# Fitting a helical minibinder to a 2'-5' RNA ligase

How can one small protein satisfy a surface that mixes greasy side chains, hydrogen-bonding groups and positive charges? This site on the 2'-5' RNA ligase from Reichenbachiella has all three, and covering it means displacing water from polar groups that then need new partners. We begin with a three-helix binder of 71 residues. Every complex here is a model, and every outcome is computed rather than measured.

Target sequence: MAIVPDEPVREQVHEFKLEAAERYGSKAALKSPPHITLHMPFQWRDDREDQLLEVMRSFSFDHYPIELSLDGFDFFPPRVVYVKVDENEALRELQKSLCDHIRRELNVFNATYKDMGFHPHMTIAFRDLKKTLFPQVMEDYSQRNFQTKMTVAGFTLLKNESKQWQEVLYTGYSDR

Starting binder: SDEEEKKEFKKELKELKKKIKKAKKEGDRKALKEAFKEFLSFQTEIELNPDYLPFYDQLYEVYKMLKKAFQ

Co-folded model of the target and the binder:
């Protein structure tokens, strides 16, 4: 479950993914839309998808809309390049509330966020970025200016089908 | 290939555990902070690759080692 930004941010971040593929051969991030992960992936039966969707629709959050600031690029060595998401308490509350709801309603634990904390980011390159290129990639992206804001009014269920992340359902404060 | 990438992921995770043990033993706070960024790289890989979900328990063990090392 993730936040997929609205336009123009969606297209802007997608272009960064395309550029990473063109310049550095890192294409893995193109298999998903631009997004901020709120809940780790989990296995769910296809014949019970309606249960998952109903639980997702039953989630409510009192602090929409959330204004996020995106501020340049940062890195998780040896392979991850991402767009920075500035600290935001309401986003942190959204993530916690969503994970608690999913645990209560579906008995699914967000394994990565037990006591590991929430580190919001938008990945533009990862696994298929060669480690030998990473110093050059860091120098390139560290020189770039990308400062913008985005509004969060809901979130999206992403489903992996044939190694592609598909947008299945959006739910939130309003229809958008 | 996907299988080769999984083998490399396992190897790199094992190497990260060794880095944390060494950095803790030597009191090297800089190396521990760098190891935490590497941990976040592995977390990102699992977030984006559902085939990597079986590595969650190993990732959680790395987190516990880091938490203890920063105490």
């Amino acid at each position: 479950m993730a936040i997929v930004p609205d336009e123009p941010v969606r297209e802007q971040v997608h272009e960064f993914k395309l550029e990473a593929a063109e310049r550095y051969g890192s294409k893995a991030a193109l298999k998903s839309p631009p997004h901020i992960t709120l809940h780790m992936p989990f296995q769910w039966r296809d014949d019970r998808e309606d249960q998952l969707l109903e639980v997702m629709r039953s989630f409510s959050f009192d602090h929409y809309p959330i204004e996020l600031s995106l501020d340049g690029f940062d890195f998780f060595p040896p392979r991850v390049v991402y767009v920075k998401v500035d600290e935001n308490e309401a986003l942190r509350e959204l993530q916690k509330s969503l994970c608690d709801h999913i645990r209560r309603e579906l008995n699914v634990f967000n394994a990565t966020y037990k006591d590991m904390g929430f580190h919001p980011h938008m990945t533009i390159a990862f696994r298929d970025l060669k480690k030998t290129l990473f110093p050059q990639v860091m120098e390139d992206y560290s020189q770039r200016n990308f400062q913008t804001k985005m509004t969060v009014a809901g979130f999206t269920l992403l489903k992996n089908e044939s190694k592609q992340w598909q947008e299945v359902l959006y739910t939130g404060y309003s229809d958008r | 290939s996907d299988e080769e990438e999984k083998k490399e992921f396992k190897k790199e995770l094992k190497e990260l555990k060794k880095k944390i043990k060494k950095a803790k033993k030597e009191g090297d706070r800089k190396a521990l902070k760098e190891a935490f960024k590497e941990f976040l790289s592995f977390q990102t890989e699992i977030e984006l690759n559902p085939d990597y979900l079986p590595f969650y328990d190993q990732l959680y063990e790395v987190y516990k080692m880091l938490k203890k090392a920063f105490q």

Each step edits the parent, the best design so far, and is compared with it.

## Step 1: D2N+L40P+E45R

Q: What does D2N+L40P+E45R do?

A: It ranks far lower and is discarded. In the parent, Asp2 pairs with target Lys163, Leu40 rests on target Phe76 and His119, and Glu45 meets target Phe126 and Arg127. The variant cannot be placed reliably. Plausibly, proline distorts helix 2 while arginine repels Arg127.

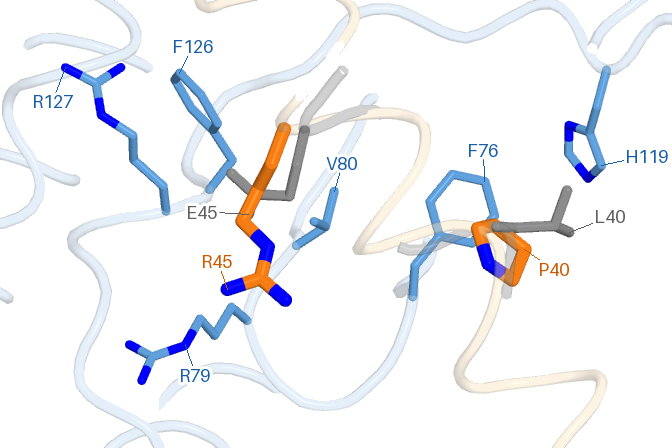
E45R and L40P (old side chains gray, new orange) with target residues in blue, including Phe76, His119 and Arg127. Only one of the repeated predictions is pictured each time, with dashes for its possible hydrogen bonds; the text counts only contacts that most of the models share.

## Step 2: N49E+Y63A

Q: How does N49E+Y63A fare?

A: It is predicted to boost binding and becomes the parent. The binder's loop residue Asn49 has no steady partner, whereas Glu49 forms a salt bridge with target Arg127. In helix 3, Ala63 gives up tyrosine's hydrogen bond to the target's Asp115 backbone but still touches Met116. Either edit could supply the gain.

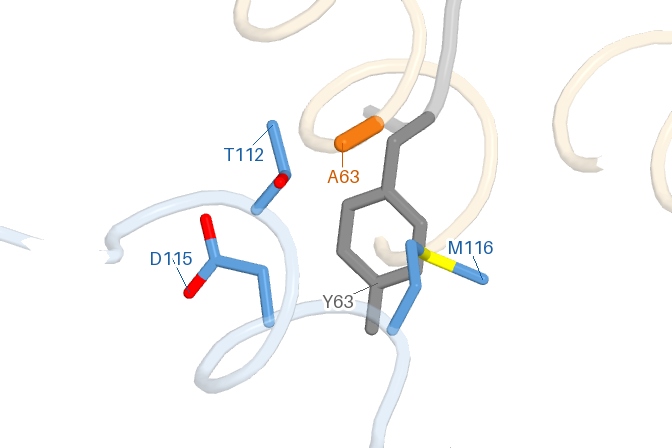
Y63A with target Thr112, Asp115 and Met116.

## Step 3: E5Q+E12Q+Y52F

Q: What follows from E5Q+E12Q+Y52F?

A: It is expected to hurt, so the parent stays. In helix 1, Glu12 bridges to target Arg79 and Lys131, while neutral Gln12 only grazes Lys131. Binder Gln5 gains a hydrogen bond to target Arg127 and Phe52 still lies against it, making the lost salt bridges a likely cost.

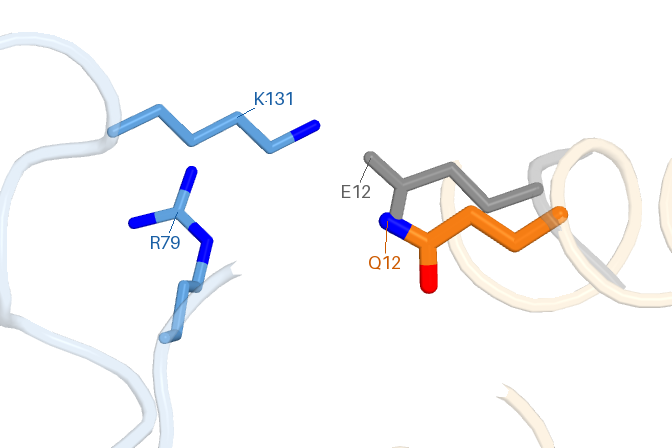
E12Q with target Arg79 and Lys131.

## Step 4: E45D+K64R

Q: Both edits in E45D+K64R preserve charge. What happens?

A: The pair ranks higher and is kept. Shortening the acid at binder position 45, in helix 2, moves its salt bridge from target Arg79 to Arg127. Binder Phe9, Glu12 and Tyr52 also gain interactions with Arg127, although Glu49 loses its bridge. Position 64 only brushes target Asp115 either way, so the rearrangement seems the likelier cause.

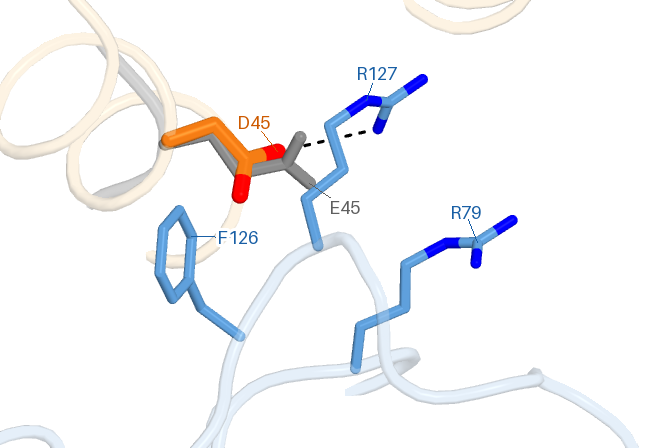
E45D with target Arg79, Phe126 and Arg127.

## Step 5: F39N+L53Q

Q: Where does F39N+L53Q rank?

A: Lower, and it is dropped. Binder Phe39 covers target Thr112 and Met116, but asparagine scarcely reaches Met116. In helix 3, Leu53 lies across target Pro41, Phe42 and Gln43, whereas glutamine offers a hydrogen bond to Gln43. That bond probably cannot repay the lost nonpolar contact.

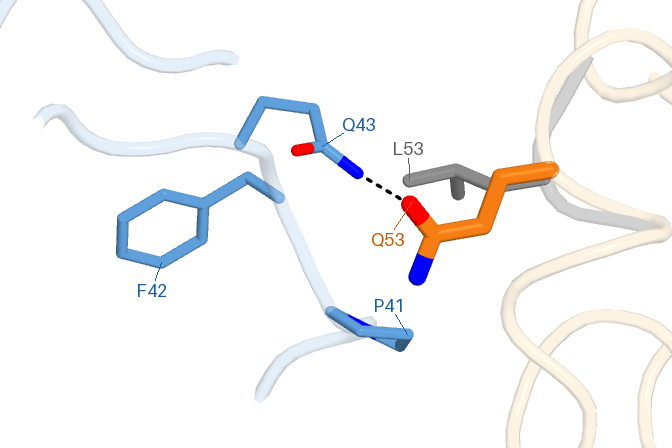
L53Q with target Pro41, Phe42 and Gln43.

## Step 6: E47M+A63N

Q: What should we expect of E47M+A63N?

A: It is predicted to be strongly deleterious and is set aside. In helix 2, Met47 still touches target Thr37 and Met40 but loses glutamate's hydrogen bond to Tyr113. Binder position 63 shifts from target Met116 to Thr112, and binder Phe9 and Glu12 release target Arg127. The cost may be spread among these changes.

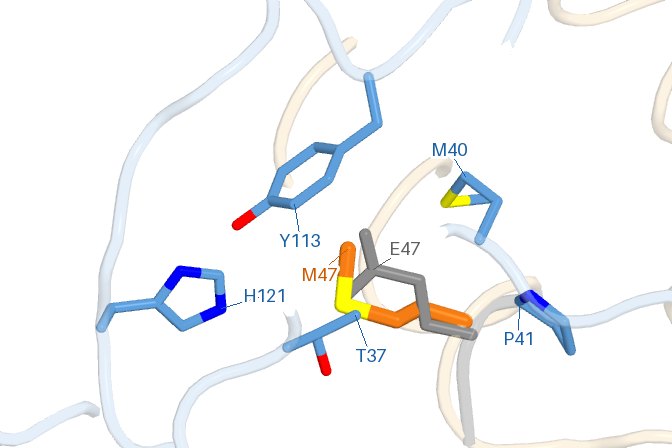
E47M with target Thr37, Met40, Pro41 and Tyr113.

## Step 7: F9V+E47Q

Q: And F9V+E47Q?

A: It ranks far lower, leaving the parent in place. The smaller Val9 loses phenylalanine's contact with target Arg127. Binder Gln47 hydrogen-bonds to target Thr37 instead of Tyr113. Since glutamine nearly matches glutamate in shape, charge may matter here, though the missing ring could matter as much.

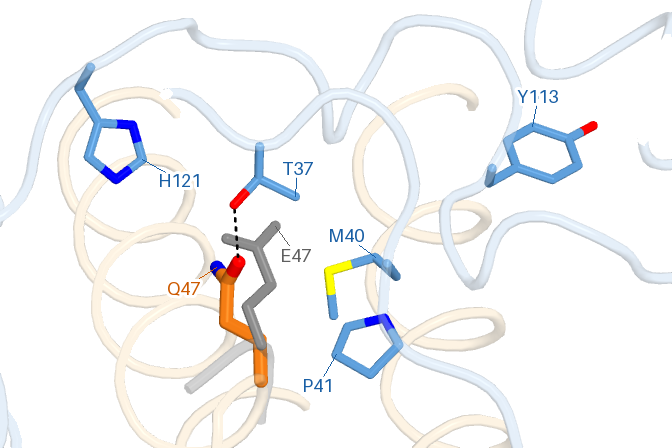
E47Q with target Thr37, Met40, Tyr113 and His121.

## Step 8: Q43V+A63S

Q: Does Q43V+A63S help or hurt?

A: It is expected to hurt and is not kept. In helix 2, Val43 still meets target Met40 and Tyr113, but cannot make glutamine's hydrogen bond to Thr112. Binder Ser63 has looser contact with target Met116 than alanine does. Both losses may contribute.

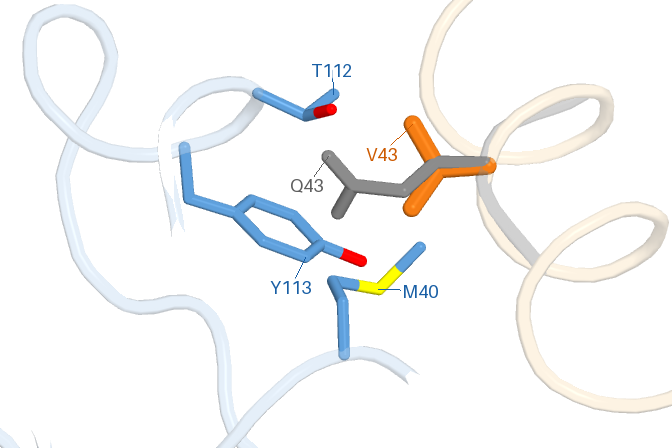
Q43V with target Met40, Thr112 and Tyr113.

## Step 9: F36N+E38D+R64E

Q: What comes of F36N+E38D+R64E?

A: It is predicted to diminish binding greatly, so the parent stands. Binder Phe36 sits against target Met116 and His119, while Asn36 merely skims Met116. Binder positions 38 and 64 are peripheral before and after. Elsewhere, binder Glu12, Lys37 and Phe39 lose contacts, suggesting a wider disturbance.

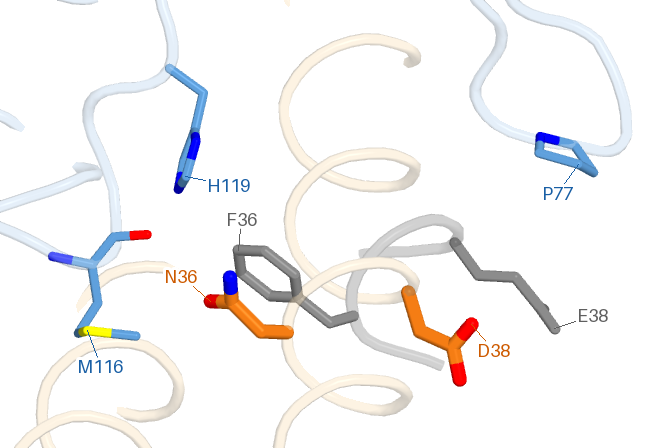
F36N and E38D with target Pro77, Met116 and His119.

## Step 10: E8D+L53H

Q: How does E8D+L53H compare?

A: It ranks lower and is dropped. Binder Asp8 loses a faint contact with target Arg127, and His53 retains only a light touch on target Pro41. As with glutamine earlier, a more polar side chain seems a poor substitute for leucine against the target's Pro41 and Phe42.

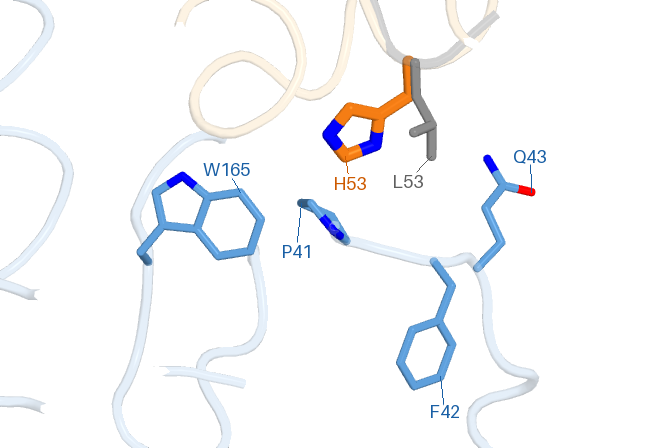
L53H with target Pro41, Phe42, Gln43 and Trp165.

## Step 11: K6R+K14N

Q: What is the effect of K6R+K14N?

A: It is predicted to be beneficial and is carried forward. Neither helix 1 position has a steady target contact before or after, so the contacts do not explain the gain.

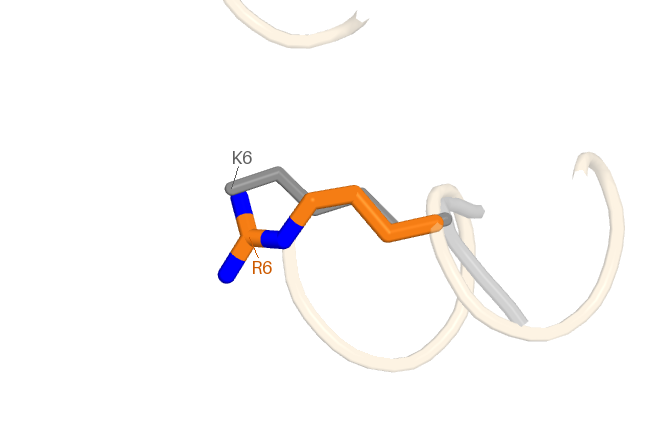
K6R, with no target residue near enough to draw.

## Step 12: F36K+L48E+Y60A

Q: Which way does F36K+L48E+Y60A move the design?

A: It ranks higher and becomes the parent. At the end of helix 2, Glu48 preserves leucine's contacts with target Thr123, Phe126 and Trp165, and adds hydrogen bonds to His35 and Thr123. Binder Lys36 keeps target Met116 but loses His119, while Ala60 largely withdraws from target Ala111 and Thr112. Glutamate's packable stem and polar tip may outweigh those losses, though no edit is tested alone.

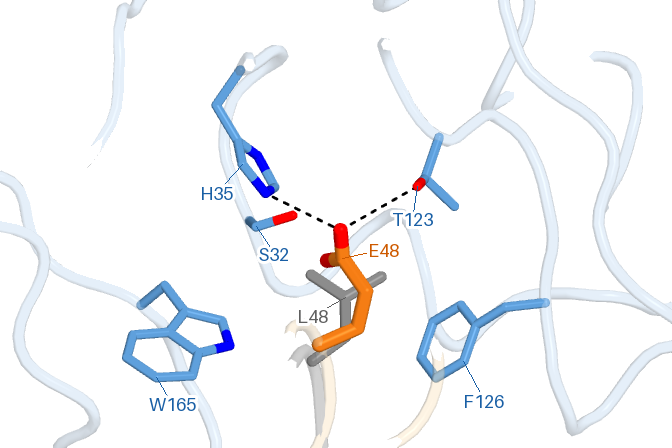
L48E with target His35, Thr123, Phe126 and Trp165.

## Step 13: E12W+P50L

Q: What about E12W+P50L?

A: It is expected to hurt badly and is discarded. Binder Trp12 leans on target Arg79 and Lys131 but forfeits glutamate's salt bridges to them and to Arg127. At the start of helix 3, Leu50 keeps target Asn160 and loses proline's contact with Trp165. Together with step 3, this suggests that position 12 needs its charge.

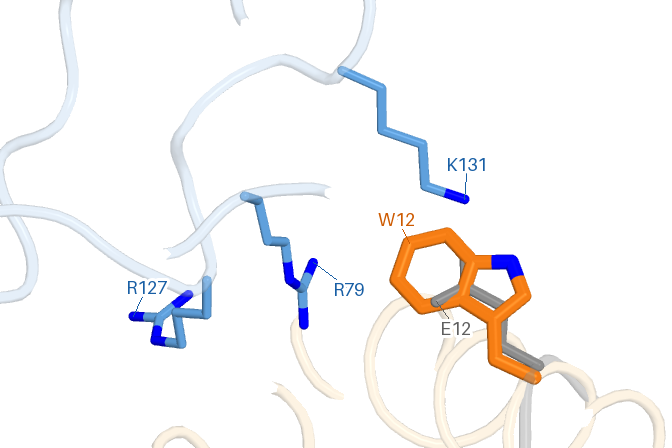
E12W with target Arg79, Arg127 and Lys131.

## Step 14: F9W+F42Y

Q: How does F9W+F42Y turn out?

A: It is predicted to diminish binding, and the parent remains. Binder Trp9 loses phenylalanine's hold on target Arg127, and binder Glu12 and Asp45 lose their bridges to it. Binder position 42 stays marginal, moving from target Arg127 to Pro78. The larger ring at position 9 may fit poorly around that arginine.

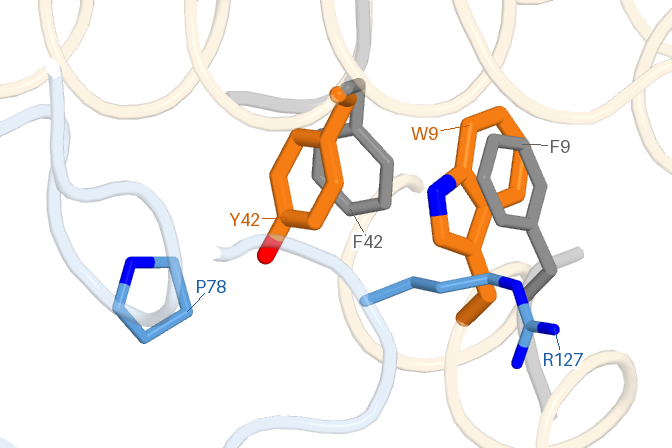
F9W and F42Y with target Pro78 and Arg127.

## Step 15: K36V+S41I+E47N

Q: What does K36V+S41I+E47N bring?

A: It ranks far lower and is not adopted. Binder Val36 still meets target Met116. Ile41 in helix 2 touches target Phe76, Arg79 and Val80 but lacks serine's hydrogen bond to the Phe76 backbone. Binder Asn47 leaves target Thr37 and Met40 for Pro41. Added bulk apparently does not compensate for the lost hydroxyl and acid.

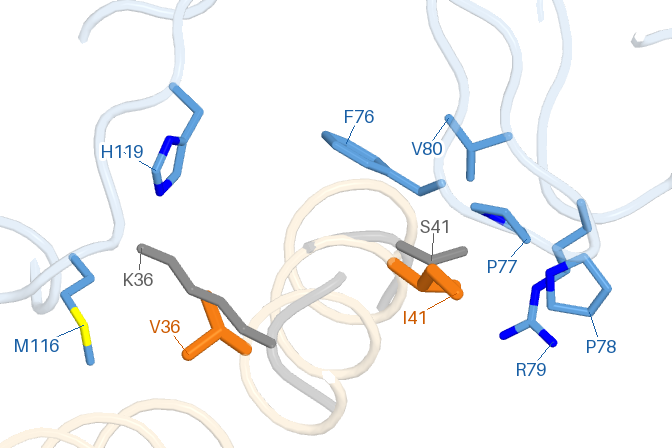
S41I and K36V with target Phe76, Arg79, Val80 and Met116.

## The resulting design

The best design comes from step 12. It carries K6R+K14N+F36K+E45D+L48E+N49E+Y60A+Y63A+K64R, ranks far higher than the start and has a confidently predicted interface.

Final binder: SDEEERKEFKKELNELKKKIKKAKKEGDRKALKEAKKEFLSFQTDIEEEPDYLPFYDQLAEVARMLKKAFQ

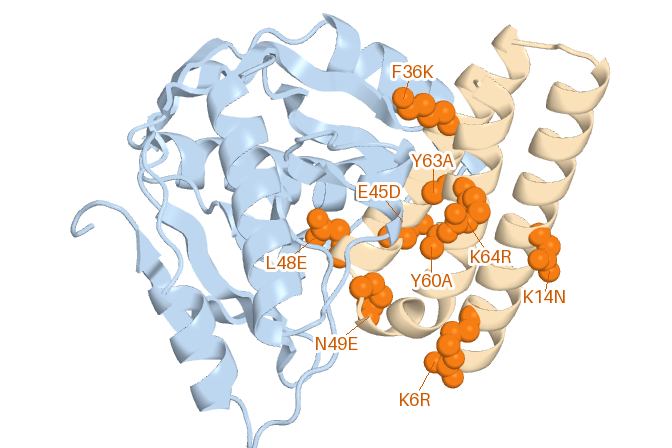
The final complex, with the target pale blue, the binder pale orange and the changed side chains as orange spheres.

## What does this target want?

The predictions favor acids at binder positions 12 and 45, facing the target's Arg79, Arg127 and Lys131 cluster, with Phe9 against Arg127. Along helix 2, they favor polar side chains with partners: Ser41 for the target's Phe76 backbone, Gln43 for target Thr112, and Glu48 for target His35 and Thr123. Glutamate is also preferred at binder position 47, beside target Thr37 and Met40.

Nonpolar contact is favored from binder Phe39 to target Met116, Leu40 to Phe76, Pro50 to Trp165, and Leu53 to Pro41 and Phe42. Alanine suffices at binder positions 60 and 63.

Because the edits come in groups, each preference is an inference. Still, the predictions argue against proline within helix 2, neutralizing binder positions 12 or 47, resizing Phe9, and making positions 39 or 53 polar.